# Nanobody edits at the surface of a RelE/ParE family toxin

A helical histidine, ringed in the starting model by aromatic side chains of the nanobody, marks the binding site on this type II toxin-antitoxin system RelE/ParE family toxin from Bryobacterales. All structures and binding effects here are model predictions, and experiments could show otherwise.

Target sequence: MTRKVAYQGAVFAIAFAREQCGAYPGCEFFDGLAQLDKAKLMALFRIAGDHGKFFNPEKFGDLRGGLFEFKSFHIRMPFAYAKNERGLILITHGFIKKKAKTPKEEIARAWRIYEEDQAQTKLTIVGKTKR

Starting nanobody (VHH): EVQLVESGGGLVQAGGSLRLSCAASGSISGADFVGWYRQAPGKQRVVVASIASDGSIVYSNSVKGRFTISRDNAKNTVYLQMNSLKPEDTAVYYCWLLFDLEVEYWGQGTQVTVSS

Predicted starting complex, target first:
């Protein structure tokens, strides 16, 4: 499976998760953002990728259960660590937050996309040894 | 506004050592990160090492075991001890501070050249 990498950092690669159908919802959302919003989110990807730390809850959210999100104004991009690849952070999708808490449906969507991506990675490992 | 001035660069033979210093015009104790980046000719600026506000340290794989980052908050100074230098380490080295995960300060850079 070919990864769409947003940023290759010293600690983590930041990449977009792939749905079973082959879509990359996070990449599609990111590409549709205004240039200023793209720049602000890319700066957060660089911080996470190069330094691996999430100190500021205004920029990084903990959605519990190993799910996190990048935050910029009303924009949210959920992410989780890949379980089958070392040093990889997977962005599942993006949405515009309208309420104080992240909606349950967005959390469920993030986990569905994550599990679909990881299932594709597991299948590749079982069927063929890669270096 | 914080100004950063690097020093300690120069020409050195492979296997040699250099110690870079970065003097800040203001306090560094409130930074989320202090660090060093480098930029080789024709390449992107990339992280070398950083210290987070909790004291944790990250090194890029290419320098791990050879370089040591440190800081002295009382002197508002960041250091990079570079040992076992290789020609691949040739670059302009930049001091870097990050406040509030948004406000970045960069030095003007100091040239390090490692000859064979």
């Amino acid at each position: 499976m070919t990864r769409k990498v947003a940023y290759q950092g010293a600690v983590f690669a930041i990449a977009f998760a792939r749905e079973q159908c082959g879509a990359y919802p996070g990449c599609e959302f990111f590409d549709g953002l205004a240039q200023l919003d793209k720049a602000k989110l890319m700066a957060l990807f660089r911080i996470a990728g190069d330094h691996g730390k999430f100190f500021n809850p205004e920029k990084f959210g903990d959605l519990r259960g190993g799910l996190f999100e990048f935050k910029s104004f009303h924009i949210r991009m959920p992410f989780a660590y890949a379980k089958n690849e070392r040093g990889l952070i997977l962005i599942t999708h993006g949405f515009i937050k309208k309420k104080a808490k992240t909606p349950k449906e967005e959390i469920a969507r993030a986990w569905r996309i994550y599990e679909e991506d990881q299932a594709q990675t597991k299948l590749t490992i079982v069927g063929k040894t890669k270096r | 506004e914080v100004q950063l001035v690097e020093s300690g660069g120069g020409l050195v033979q492979a296997g040699g050592s250099l110690r870079l210093s970065c003097a800040a015009s203001g306090s560094i104790s409130g930074a989320d990160f202090v660090g060093w980046y480098r930029q080789a000719p024709g390449k992107q600026r990339v992280v070398v090492a950083s210290i987070a506000s909790d004291g944790s340290i990250v090194y890029s794989n290419s320098v791990k075991g050879r370089f040591t980052i440190s800081r002295d908050n009382a002197k508002n100074t960041v250091y990079l001890q570079m040992n076992s230098l290789k020609p691949e380490d040739t670059a302009v080295y930049y001091c870097w501070l990050l406040f509030d995960l948004e406000v970045e300060y960069w030095g003007q850079g100091t040239q390090v050249t490692v000859s064979s």

Numbering is sequential along each chain and follows no antibody scheme. At the start, binder F33 and W96 pack against that histidine, target H51, while binder Y37 and S50 hydrogen-bond to it. In CDR3, E102 and E104 form salt bridges with target K59 and R46, respectively.

## CDR2 and the tip of CDR3

S50→Y, in CDR2, ranks far worse than the starting design. The serine hydrogen-bonds to target H51, whereas the tyrosine variant cannot be placed reliably on the target, so no new contacts are available to explain the loss. The starting design is kept.

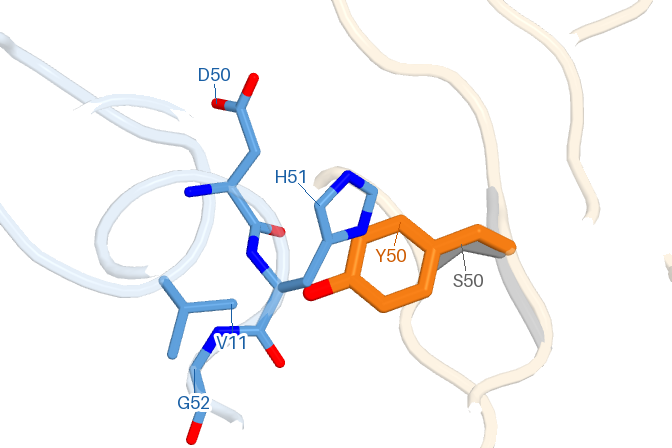
S50→Y is laid onto the earlier pose, with the old side chain in gray, the new one in orange and target V11, D50, H51 and G52 in blue. Dashes in these pictures mark polar contacts in a single prediction; the text counts only contacts that most of the models share.

S53→F + L101→W is expected to enhance affinity and becomes the best design so far. In CDR2, phenylalanine packs against target F55, which serine only grazes. In CDR3, tryptophan keeps the leucine's contacts with target I47, N56, K59 and F60 and also reaches K53 and F55. Both rings plausibly bury more surface, but this variant cannot separate their contributions.

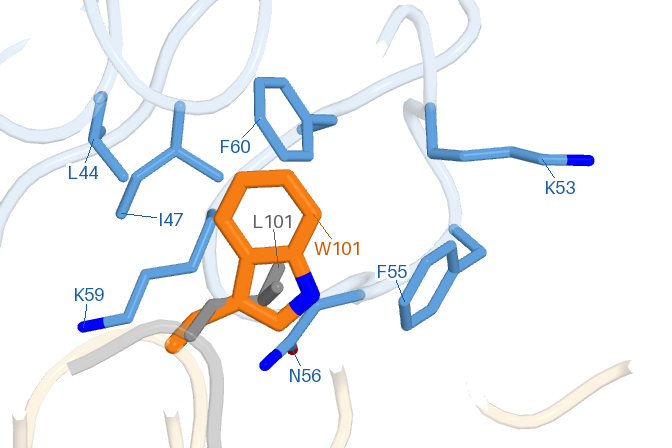
L101→W is shown among target L44, I47, K53, F55, N56, K59 and F60.

F53→R + W101→L underperforms the new best in silico and is dropped. Arginine scarcely meets target F55, and leucine lacks the tryptophan's reach to target K53 and F55. Nearby contacts also rearrange: binder S56 loses its hydrogen bond to target K53, while binder D100 gains a backbone hydrogen bond with target N56. On this evidence alone, either edit could be responsible.

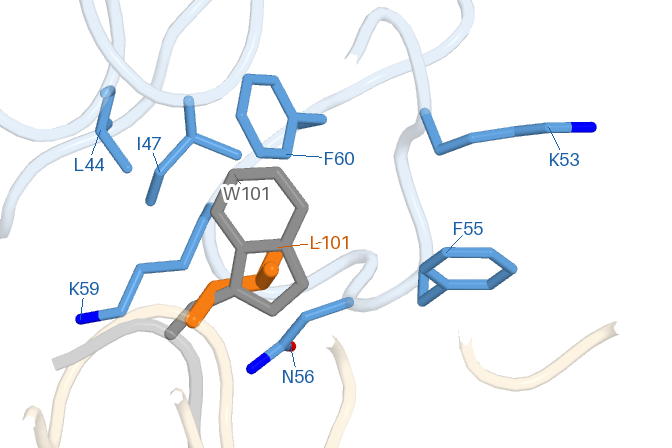
W101→L is shown with target I47, K53, F55, N56, K59 and F60.

D100→R, in CDR3, leaves predicted binding about level and is not carried forward. Aspartate and arginine both lie at the fringe of target N56 and K59, which may be why reversing the charge matters so little.

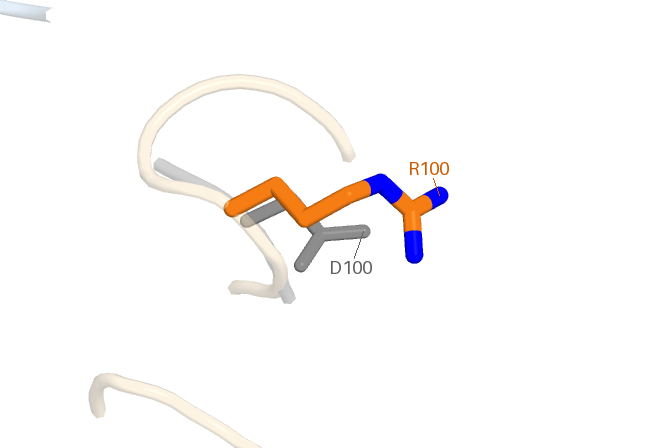
D100→R is shown with no target residue near enough to draw.

F53→R alone ranks about the same as the best design so far, which keeps its phenylalanine. Packing against target F55 dwindles to a glancing contact at no evident cost. This points to W101→L as the source of the loss when the two edits are combined.

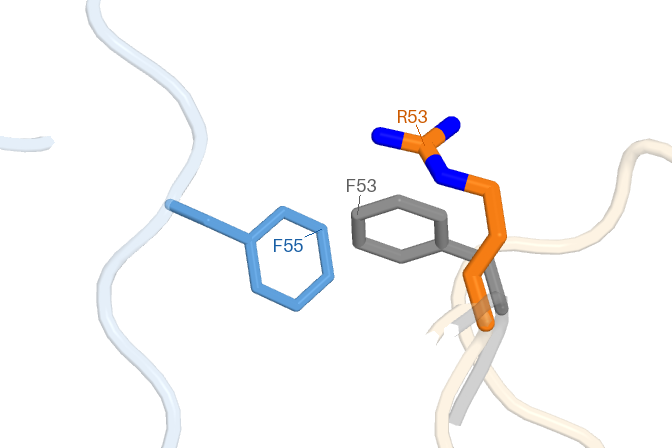
F53→R is shown beside target F55.

W96→H + W101→L gives a large predicted loss, and both tryptophans stay. Before the edits, binder W96 rests on target H51 and binder W101 spans the patch around target I47 and F60; afterwards, the model finds no dependable binding arrangement. The leucine is already suspect, and the smaller, more polar histidine may add to the damage, although it is never tested alone.

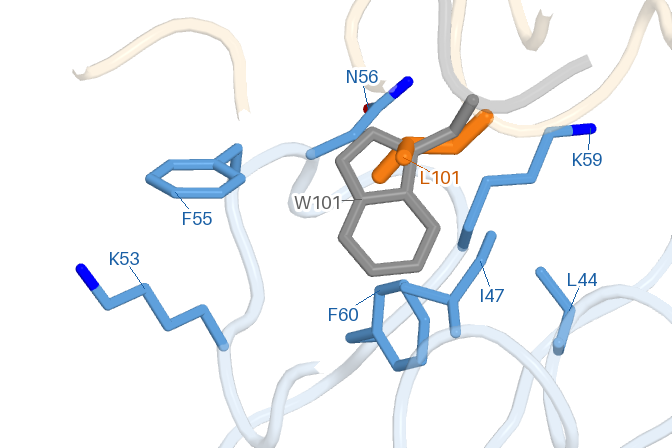
W101→L, from the variant with W96→H, is shown with target I47, K53, F55, N56, K59 and F60.

W101→E performs on a par with the best design so far in silico and is not adopted. Glutamate still packs against target I47, F55, N56 and F60, exchanges target K53 for F54, and hydrogen-bonds to the backbone of target F55 and N56. These polar bonds may make up for the missing ring. Tryptophan and glutamate both reach target F55 while leucine does not, suggesting that engaging this loop matters more than hydrophobicity alone.

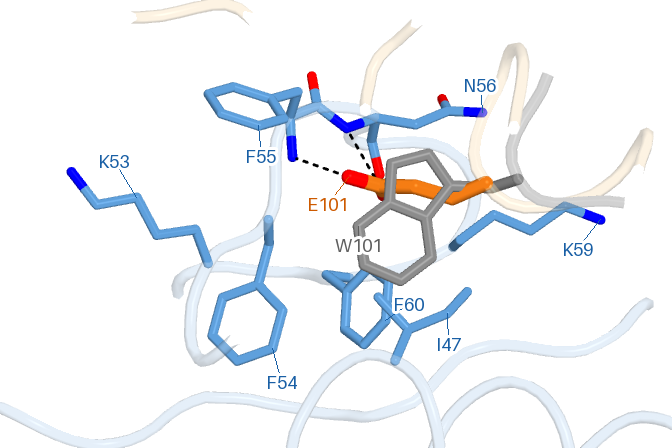
W101→E is shown with target I47, K53, F54, F55, N56, K59 and F60.

## Around the target loop carrying F55 and K59

F53→I makes no appreciable difference to predicted binding, so phenylalanine remains. The branched aliphatic side chain lies against target F55 as the ring does, implying that an aromatic pairing is unnecessary.

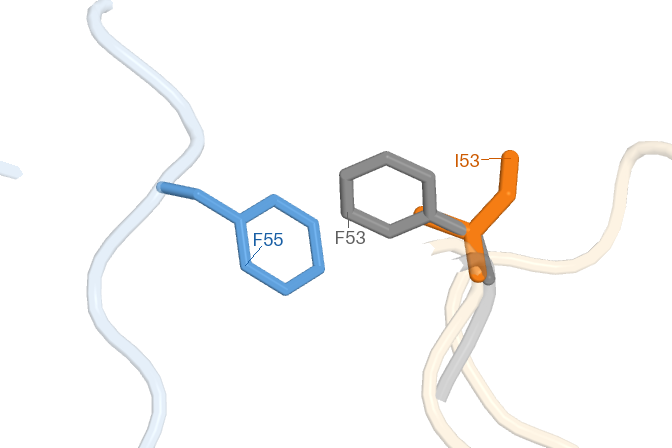
F53→I is shown next to target F55.

E102→L, in CDR3, is expected to reduce affinity sharply and is discarded. Leucine still touches target K59 but cannot replace the glutamate's salt bridge, and binder D32 and F33 lose their packing against target F55. The charge pair probably helps hold the nanobody in position in a way that nonpolar contact with the lysine cannot.

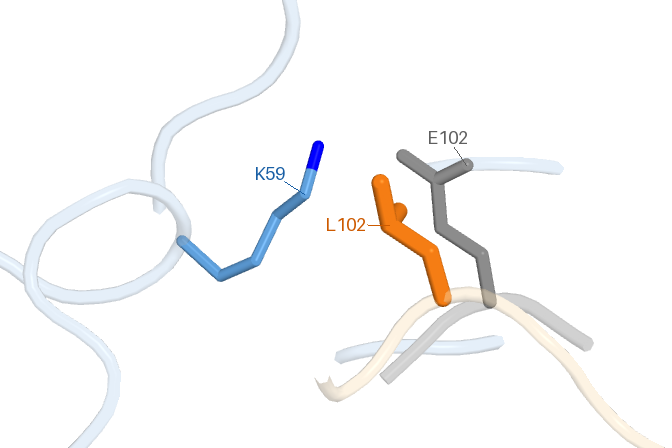
E102→L is shown with target K59.

F53→Y ranks level with the best design so far and does not replace it. Tyrosine preserves the packing against target F55, and its hydroxyl brings no apparent benefit, in keeping with the tolerance of this binder position.

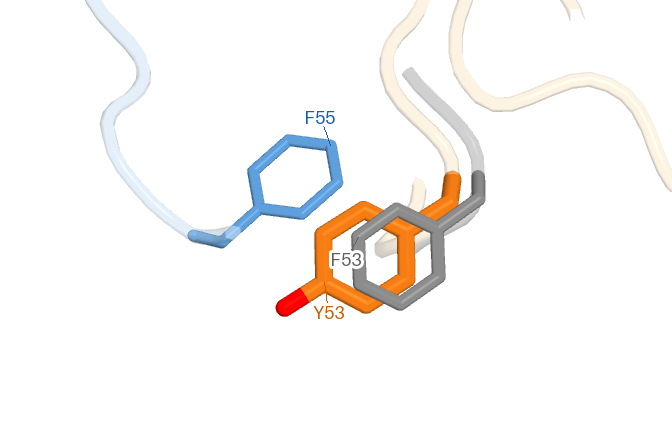
F53→Y is shown alongside target F55.

With D100→V, predicted binding is far weaker, and aspartate is retained. The aspartate only skims target N56 and K59, and the valine variant has no reliable pose, so the contacts do not explain the result. Because arginine is tolerated here, losing the negative charge is an unlikely cause. A hydrophobic, β-branched residue may instead disturb the shape of CDR3.

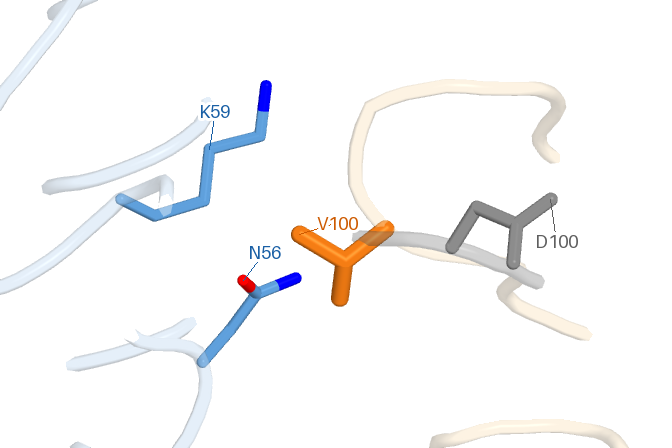
D100→V is laid onto the earlier pose, near target N56 and K59.

D54→W, in CDR2, ranks worse and is set aside. The salt bridge to target K53 disappears, and tryptophan finds no lasting contact in return. The nanobody shifts: binder Y37 gains packing against target Y7 and R46, while binder D32 and F33 leave target F55. The loss may reflect a charge pair removed with nothing at that position to replace it.

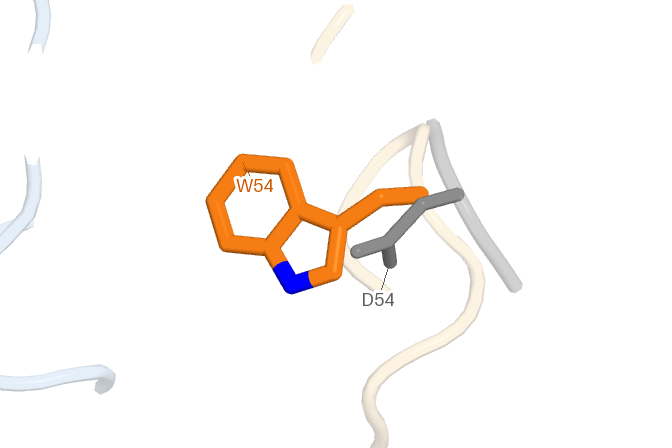
D54→W is shown with the old binder laid onto the new pose and no target residue close enough to draw.

## Along the target helix

S50→Y, now made alongside binder F53 and W101, outperforms the best design so far in silico and takes its place. Like serine, tyrosine both hydrogen-bonds to and packs against target H51, but the pose moves. Binder Y37 and W96 gain packing against target R46, and W96 also meets target I47, while binder F33 gives up target K53 and F55.

The same edit ranks far worse in the starting design, so its effect depends on context. One or both of the retained aromatic edits may support a pose that accommodates the larger side chain.

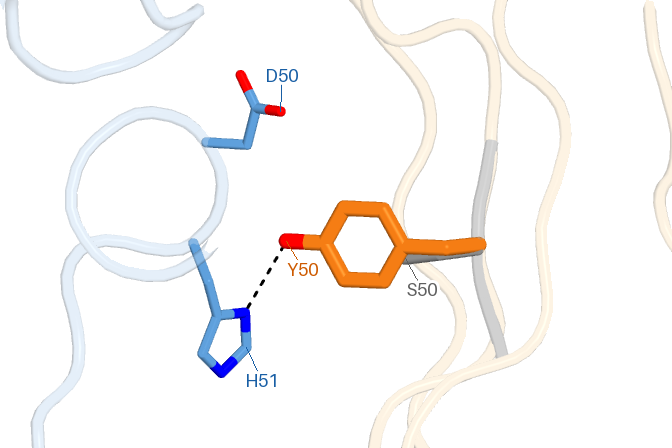
S50→Y is shown with target D50 and H51, with the old binder laid onto the new pose.

L98→V, in CDR3, brings a predicted gain and is carried forward. Leucine packs against target I47, whereas the shorter valine hardly reaches it, so added contact does not explain the gain. A smaller side chain may ease crowding against the helix, or β-branching may suit the local backbone.

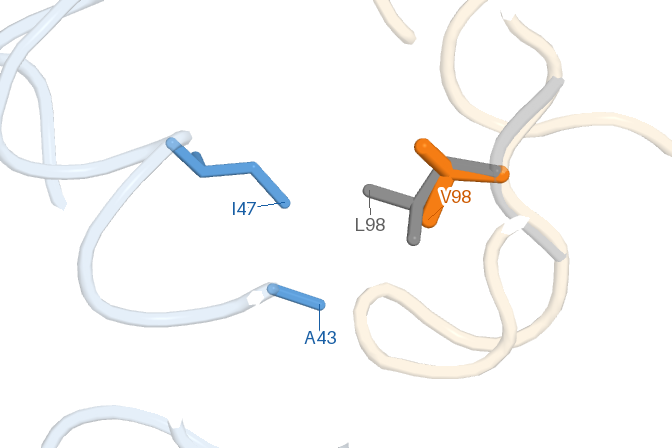
L98→V is shown with target A43 and I47.

F53→L + E104→Y ranks far worse, and neither edit is kept. Beforehand, binder F53 lies against target F55, and binder E104 packs against target A43 and forms a salt bridge with R46. The variant yields no trustworthy pose. Since binder position 53 accepts several other side chains, the lost salt bridge is the likelier cause, though neither edit is isolated.

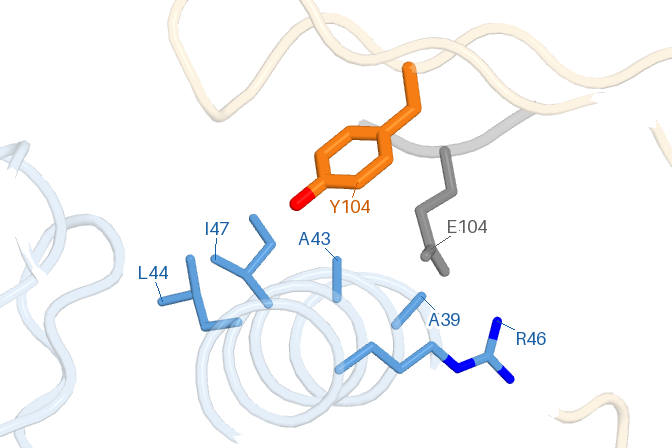
E104→Y is shown with target A39, A43, L44, R46 and I47.

## The assembled interface

The best design overall carries S50→Y + S53→F + L98→V + L101→W. It ranks far better than the start, and its interface is predicted with confidence.

Final nanobody: EVQLVESGGGLVQAGGSLRLSCAASGSISGADFVGWYRQAPGKQRVVVAYIAFDGSIVYSNSVKGRFTISRDNAKNTVYLQMNSLKPEDTAVYYCWLVFDWEVEYWGQGTQVTVSS

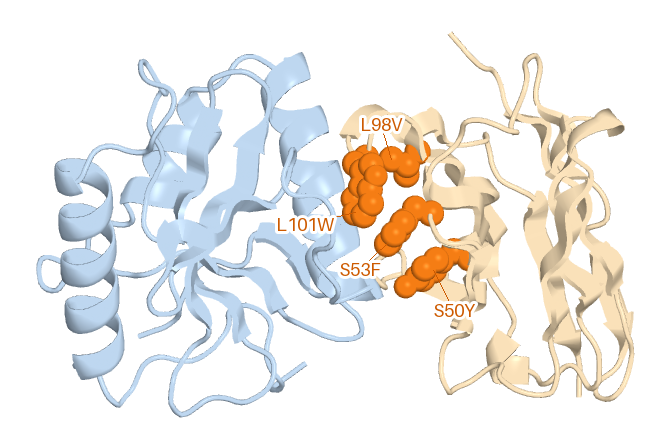
The final complex is shown with the target in pale blue, the binder in pale orange and the side chains that differ from the start as orange spheres.

The predictions favor aromatic coverage of the target helix, with binder F33 and Y50 against target H51, and binder Y37, W96 and W106 against target R46. Tyrosine at binder position 50 helps only once F53 and W101 are present, and in that setting valine is preferred to leucine at 98. Binder position 101 favors a side chain that engages the neighboring target loop, through either the broad ring of tryptophan or the hydrogen bonds of glutamate. Position 53 is permissive, accepting aromatic, aliphatic and basic residues.

The predictions also favor acidic partners for the target's basic residues: binder E102 for target K59 and, less certainly, binder E104 for target R46. Aspartate is preferred to tryptophan at binder position 54, although its salt bridge is absent from the final model. The models argue against trading these acids for hydrophobic side chains, placing valine at binder position 100, or returning to leucine at 101.